Q: The target is 8-oxo-dGTP diphosphatase: MVKQIKVVGAAIVDPKTGHILIGQRGPTQSLAGMWEFPGGKIEPGETEPEALMREIQEELNLSIEVNEAIDTASYQYDFGQVTMTVYYATLRGGELKRLEHAEIRWVSVEELADFNWAPVDIPIVNTIIKKHRE

The starting minibinder is: DEEVTEEDLERLEEELERLEEEIKRRPERKRELIEEFFSFVRKRLEKLSDEGKKEYAKEVYLAVGAYSYKGDFGSDADKMVGELYKEVQQ

Backbone model:
Amino acid sequence: MVKQIKVVGAAIVDPKTGHILIGQRGPTQSLAGMWEFPGGKIEPGETEPEALMREIQEELNLSIEVNEAIDTASYQYDFGQVTMTVYYATLRGGELKRLEHAEIRWVSVEELADFNWAPVDIPIVNTIIKKHRE
Amino acid sequence: DEEVTEEDLERLEEELERLEEEIKRRPERKRELIEEFFSFVRKRLEKLSDEGKKEYAKEVYLAVGAYSYKGDFGSDADKMVGELYKEVQQ
């Protein structure tokens, strides 16, 4: 039976710069060293924005305002099929701490294509770039 | 020297579901709970043939990966399963 994994992610925008926060997966994790949008699984009783606000506080010590959904993507990994919806989010507060990721970077939309993205994140990256050009 | 059974995989899933629930209930004990889970895994490995060990470790690696992907298990589980898998492949 193929494990079905539903997650949410955030493209967190710093309103002062327009840059987006991205995170690198650690060397011991699956998809080691690849880049991803921060986020996580939805717990029973949570909406997707509630899950995001909780996950971002846990992983990064940041407060965010969750905005519109960017896109939903799916990808079949060896450990399961991941379906991920990524939302734009606006940074509202907190002091950035790298609690879960090997590396964290604020990057411009123009730089996004330069990173080695985890497969499920790639369609989301493409949507962000396309929307930015429009 | 035993081989991997369907019951092994069912039990593995049950133990992982229990681990996830326990971590949510007792997050301060997360590392300890993960260590207990891997103790269960290692106890089963001891009874398996060399080929059974490789098969079971692969199943553990995949199952832990599914639970760990953007979840509550964190880097401790990823590190321990990676070490286990590397040990069995040698």

A: All structures and binding effects described here come from a prediction model, not from laboratory measurements.

Q: Binder Glu13, in helix 1, forms a salt bridge with target Lys3. Does E13K bind more poorly than the starting design, as my colleague thinks?

A: Yes, predicted binding is weaker, so the start remains the current lead. The mutant has no reliable docking position, probably because an attractive charge pair becomes two repelling lysines.

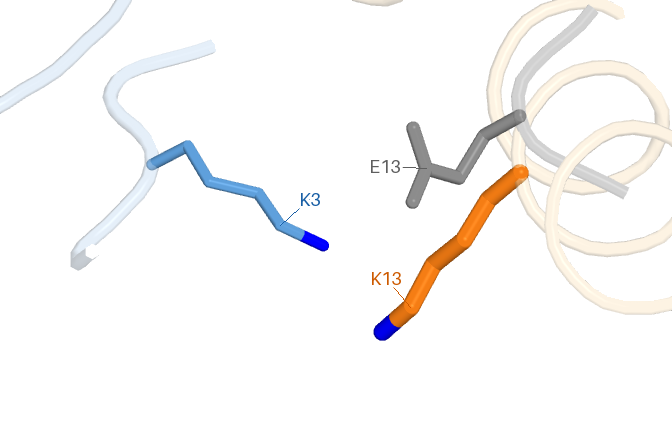
E13K is shown by target Lys3, with the old side chain gray, the new one orange and the target blue. Dashes in these pictures mark polar contacts in a single prediction; the text goes by what most predictions agree on, which may be fewer bonds.

Q: Binder Leu62, in helix 3, rests against target Asp78. The binder's loop residue Lys70 touches target Val7 and Gly40, pairs with Glu36 and hydrogen-bonds to the Phe37 backbone. Which way does binding move with L62Y/K70L?

A: Downward, in the prediction. Tyr62 touches target Asp78 and Phe79, while Leu70 meets target Ile5 and Lys41. Binder Glu20 gains a salt bridge to that lysine, but binder Ala66 and Tyr67 lose their backbone hydrogen bonds to it. Losing Lys70's polar contacts may be the cost, though neither swap is isolated.

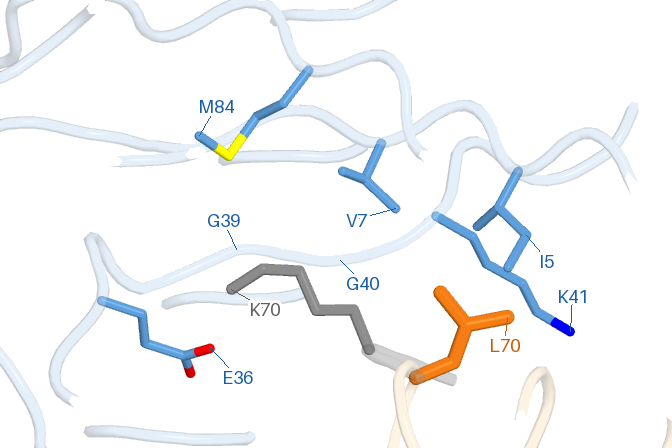
K70L is shown with target Ile5, Val7, Glu36 and Lys41.

Q: Is L62A, which trims the leucine lying against target Asp78, a poorer binder than the current lead?

A: Yes, it is predicted to be poorer. Ala62 only grazes target Phe79, suggesting that a methyl group is too short to cover this patch.

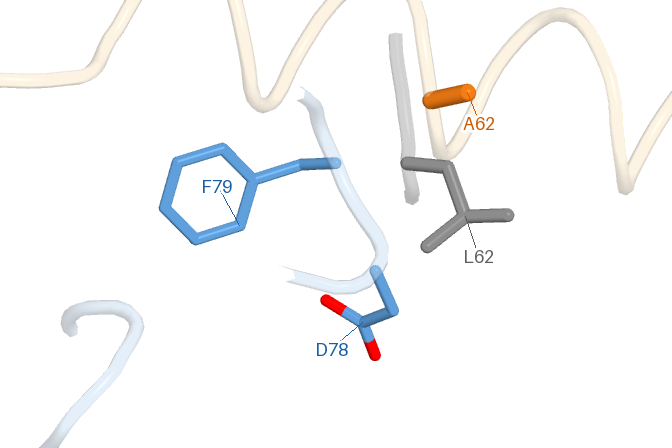
L62A is shown with target Asp78 and Phe79.

Q: L62F/S75L changes that same leucine and binder Ser75, which brushes target Thr28 from helix 4. Should it go into affinity maturation?

A: No, it is expected to undermine binding severely. No dependable complex emerges, so contacts cannot show which larger side chain is responsible.

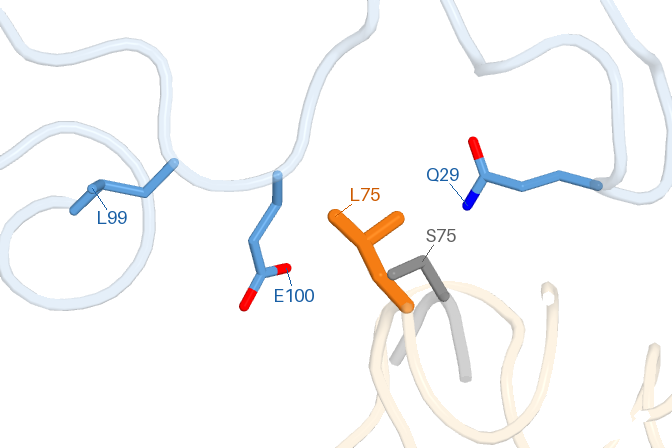
S75L is shown with target Gln29, Leu99 and Glu100.

Q: In the binder's loop, Tyr69 nestles against target Val7, Arg25, Phe79 and Val82, and its backbone hydrogen-bonds to Lys41. Does Y69T lose affinity?

A: Yes, predicted affinity falls sharply, and the binder's placement becomes uncertain. Threonine is probably too small to fill this largely hydrophobic pocket.

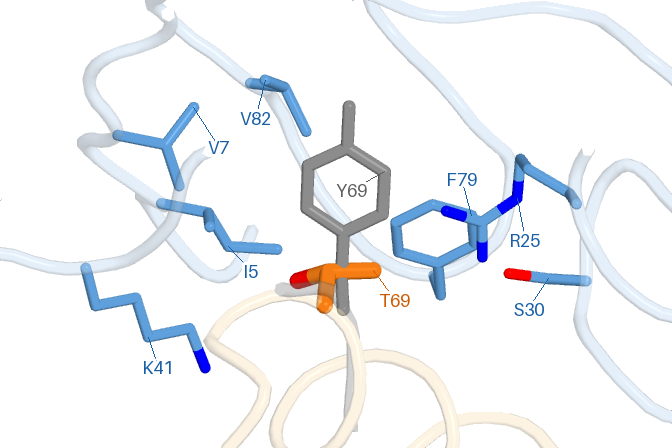
Y69T is overlaid on the earlier pose with target Val7, Arg25, Phe79 and Val82.

Q: K70D/D78H replaces the lysine paired with target Glu36, plus the binder's own Asp78, which touches target Thr28 and Gln29 from helix 4. Is that a gain or a loss?

A: A large predicted loss, with no trustworthy bound arrangement. Aspartate would plausibly repel target Glu36, although the histidine may contribute too.

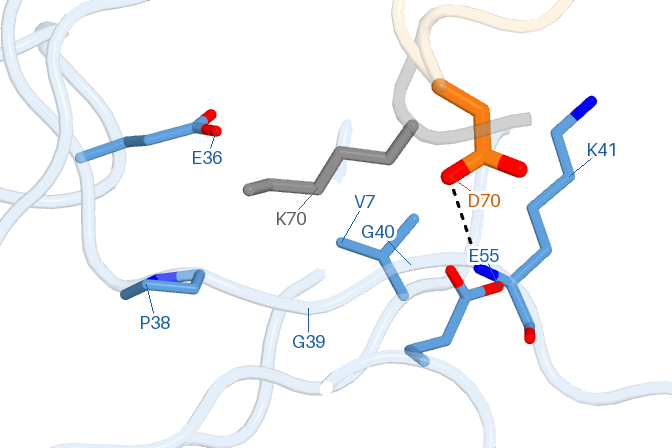
K70D is shown with target Val7, Glu36, Gly40 and Lys41.

Q: Binder Ala66, in helix 3, touches target Lys3 and bonds to Lys41 through its backbone. A66F/D78L replaces it and the aspartate beside target Thr28 and Gln29. Is my colleague right to expect poorer binding?

A: Yes, modelled binding is far poorer, and the docking is unresolved. Phenylalanine may crowd a spot that suits alanine, but both mutants that replace binder Asp78 fare badly, so that swap could matter as well.

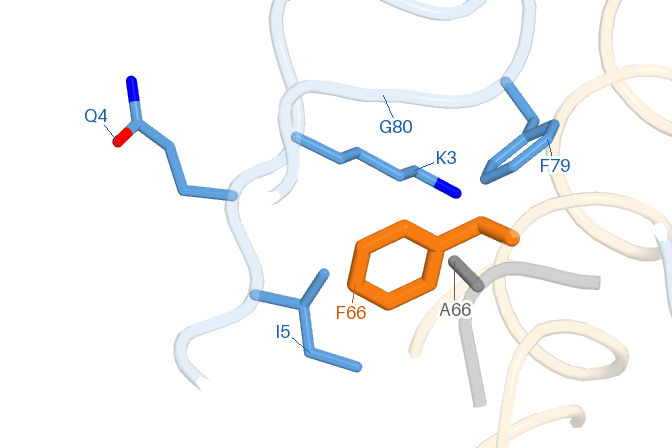
A66F is shown with target Lys3, Ile5 and Phe79.

Q: Where does binding go with Y69W, which puts a larger ring where tyrosine meets target Val7, Arg25, Phe79 and Val82?

A: Steeply downward, according to the model, which cannot place the binder reliably. With both threonine and tryptophan disfavored, the pocket seems to need tyrosine's particular shape.

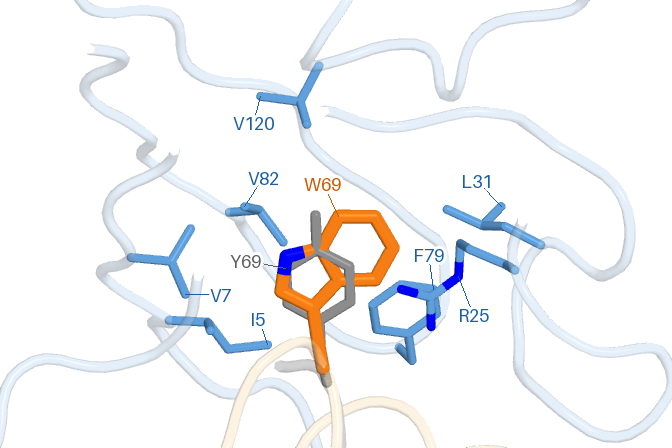
Y69W is shown with target Val7, Arg25, Phe79 and Val82.

Q: Binder Gly65, in helix 3, grazes target Phe79, while binder Gly82, in helix 4, has no consistent target partner. Is G65R/G82L a poorer binder?

A: No, it is predicted to bind better and becomes the current lead. Arg65 hydrogen-bonds to the backbone of target Thr28 and lies against Gln29, Ser30 and Phe79. Leu82 makes no lasting contact in this mutant. Arginine's reach and polar tip offer a likely explanation, but replacing either glycine could also steady a helix, so the credit stays with the pair.

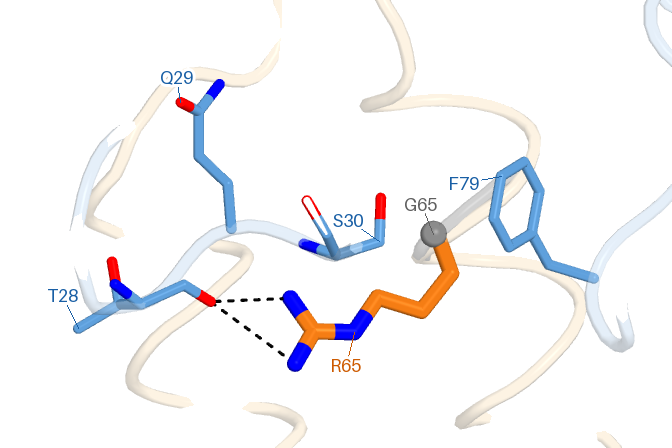
G65R is shown with target Thr28, Gln29, Ser30 and Phe79.

Q: Binder Leu62 now touches target Asp78 and Phe79. Binder Lys70 keeps its contacts and adds a backbone-to-backbone hydrogen bond with target Lys41. Does L62E/K70Y belong in affinity maturation?

A: No, computed binding is much weaker. The binder shifts, with Glu62 only skimming target Met1, Lys3 and Phe79, and Tyr70 resting on target Ile5, Val7 and Lys41. Some contacts form elsewhere, but binder Arg65 loses its bond to target Thr28. The new contacts probably cannot replace the leucine's packing and the lysine's salt bridge.

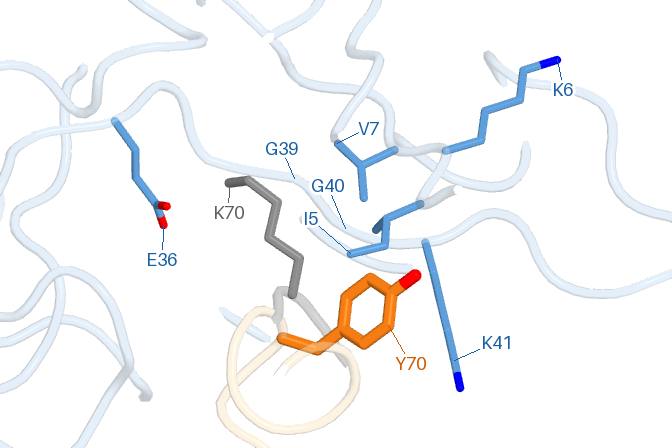
K70Y is shown with target Ile5, Val7, Glu36 and Lys41.

Q: Y69N/K70Y changes both the binder's pocket tyrosine and its lysine paired with target Glu36. Is affinity lost?

A: Yes, the predicted loss is large, and no clear binding mode remains. Giving up the ring's fit and the neighboring positive charge together is the likely cause.

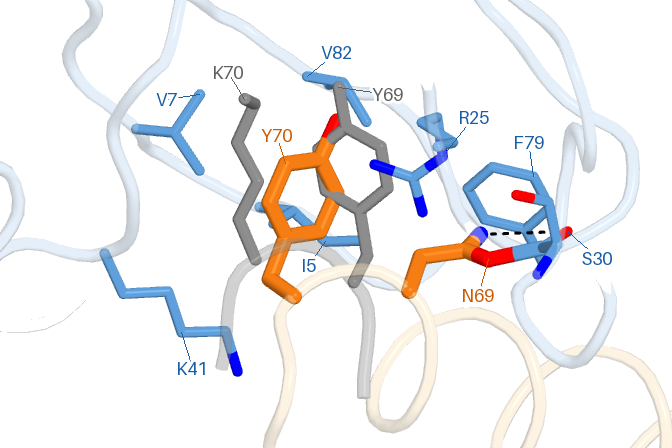
Y69N/K70Y is shown with target Val7, Arg25, Lys41 and Phe79.

Q: Y69S keeps a hydroxyl but removes the ring that touches target Val7, Arg25, Phe79 and Val82. Gain or loss?

A: A heavy loss in the prediction, again without a settled placement. A hydroxyl on a short side chain apparently cannot stand in for the ring.

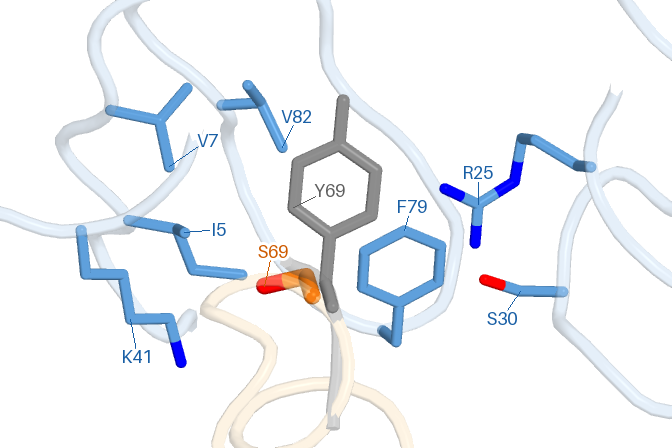
Y69S is overlaid on the earlier pose with target Val7, Arg25, Phe79 and Val82.

Q: Binder Phe38, in helix 2, makes no regular contact with the target, and binder Ser75 brushes target Thr28. My colleague suspects F38P/S75G binds more poorly than the current lead. Does it?

A: Yes, far more poorly, as modelled. Both positions contact the target as little as before. Binder Arg65 trades its bond to target Thr28 for a salt bridge with target Asp78, and binder Asp78 also leaves that threonine. Proline and glycine both tend to destabilize helices, so the cause may lie in the binder's fold.

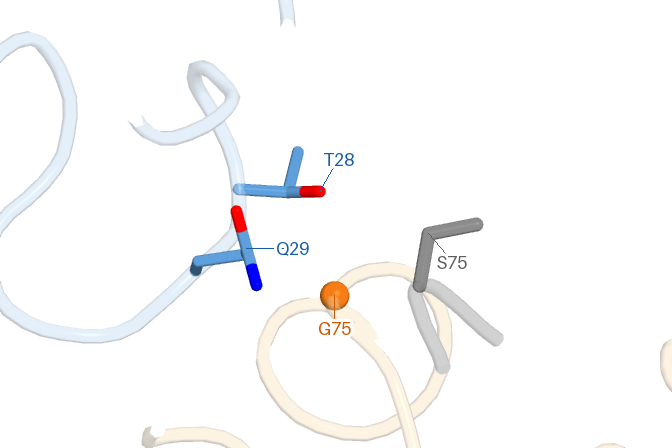
S75G is shown with target Thr28 and Gln29.

Q: Binder Lys79, in helix 4, leans on target Thr28. Which direction does binding take with K79E?

A: Upward, in the prediction, making this mutant the current lead. Glu79 leans on the same threonine, so its contacts do not explain the gain.

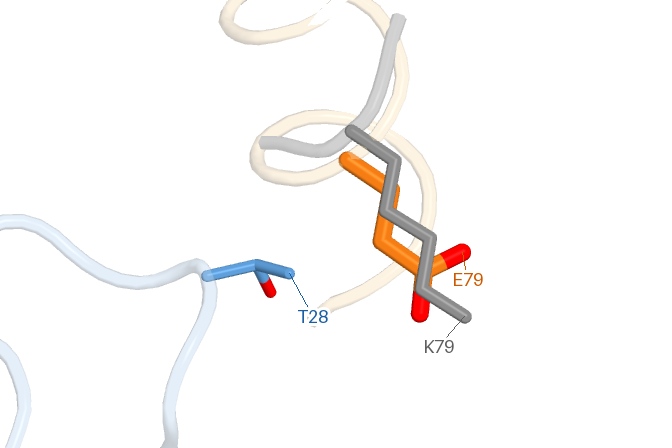
K79E is shown with target Thr28.

Q: Gly71, in the binder's loop, lightly touches target Lys41. Is G71N a poorer binder?

A: Yes, it is predicted to be much poorer, with no convincing docked structure. The loop may need glycine's unusual backbone angles or lack room for a side chain.

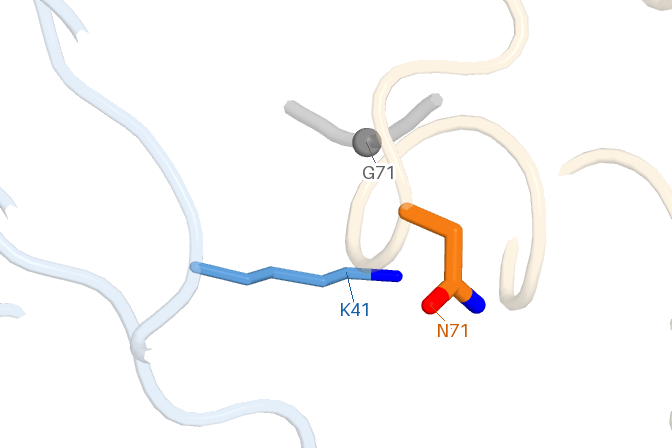
G71N is overlaid on the earlier pose with target Lys41.

Q: Binder Arg65 bonds to the target's Thr28 backbone and touches Gln29, Ser30 and Phe79. Should R65F go into affinity maturation?

A: No, it is expected to weaken binding. Phe65 keeps those packing partners but cannot make the hydrogen bond, which suggests that arginine's polar tip matters.

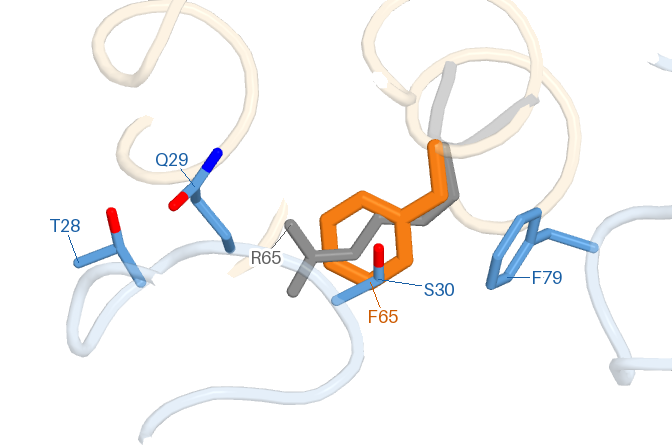
R65F is shown with target Thr28, Gln29, Ser30 and Phe79.

Q: Which design is best overall?

A: G65R/K79E/G82L, which is predicted to bind far better than the start. Its interface is modelled with confidence, and binder Leu82 now also touches target Thr28.

Its sequence is: DEEVTEEDLERLEEELERLEEEIKRRPERKRELIEEFFSFVRKRLEKLSDEGKKEYAKEVYLAVRAYSYKGDFGSDADEMVLELYKEVQQ

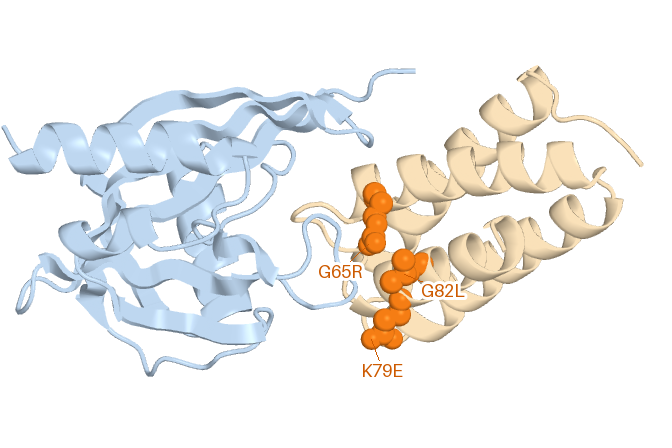
The final complex shows the target in pale blue and the binder in pale orange, with the G65R/K79E/G82L side chains as orange spheres.

Q: What does this target want from a binder?

A: The predictions favor a binder loop with Tyr69 in the largely hydrophobic pocket, positive Lys70 facing target Glu36, and glycine at 71, though Lys70 is only ever swapped alongside another residue.

On the binder's helices, they favor acidic Glu13 opposite target Lys3, hydrophobic Leu62 against target Asp78 and Phe79, and a long hydrogen-bond donor, Arg65, reaching the target's Thr28 backbone. The backbones of binder Ala66 and Tyr67 hold target Lys41, while binder Asp78, Glu79 and Leu82 gather around target Thr28.

They disfavor resizing the binder's Tyr69, shortening Leu62, reversing the charge at 13, or placing phenylalanine at 65 or asparagine at 71. Less directly, paired swaps argue against losing the charge at 70, adding bulk at 66 and putting helix breakers into the scaffold.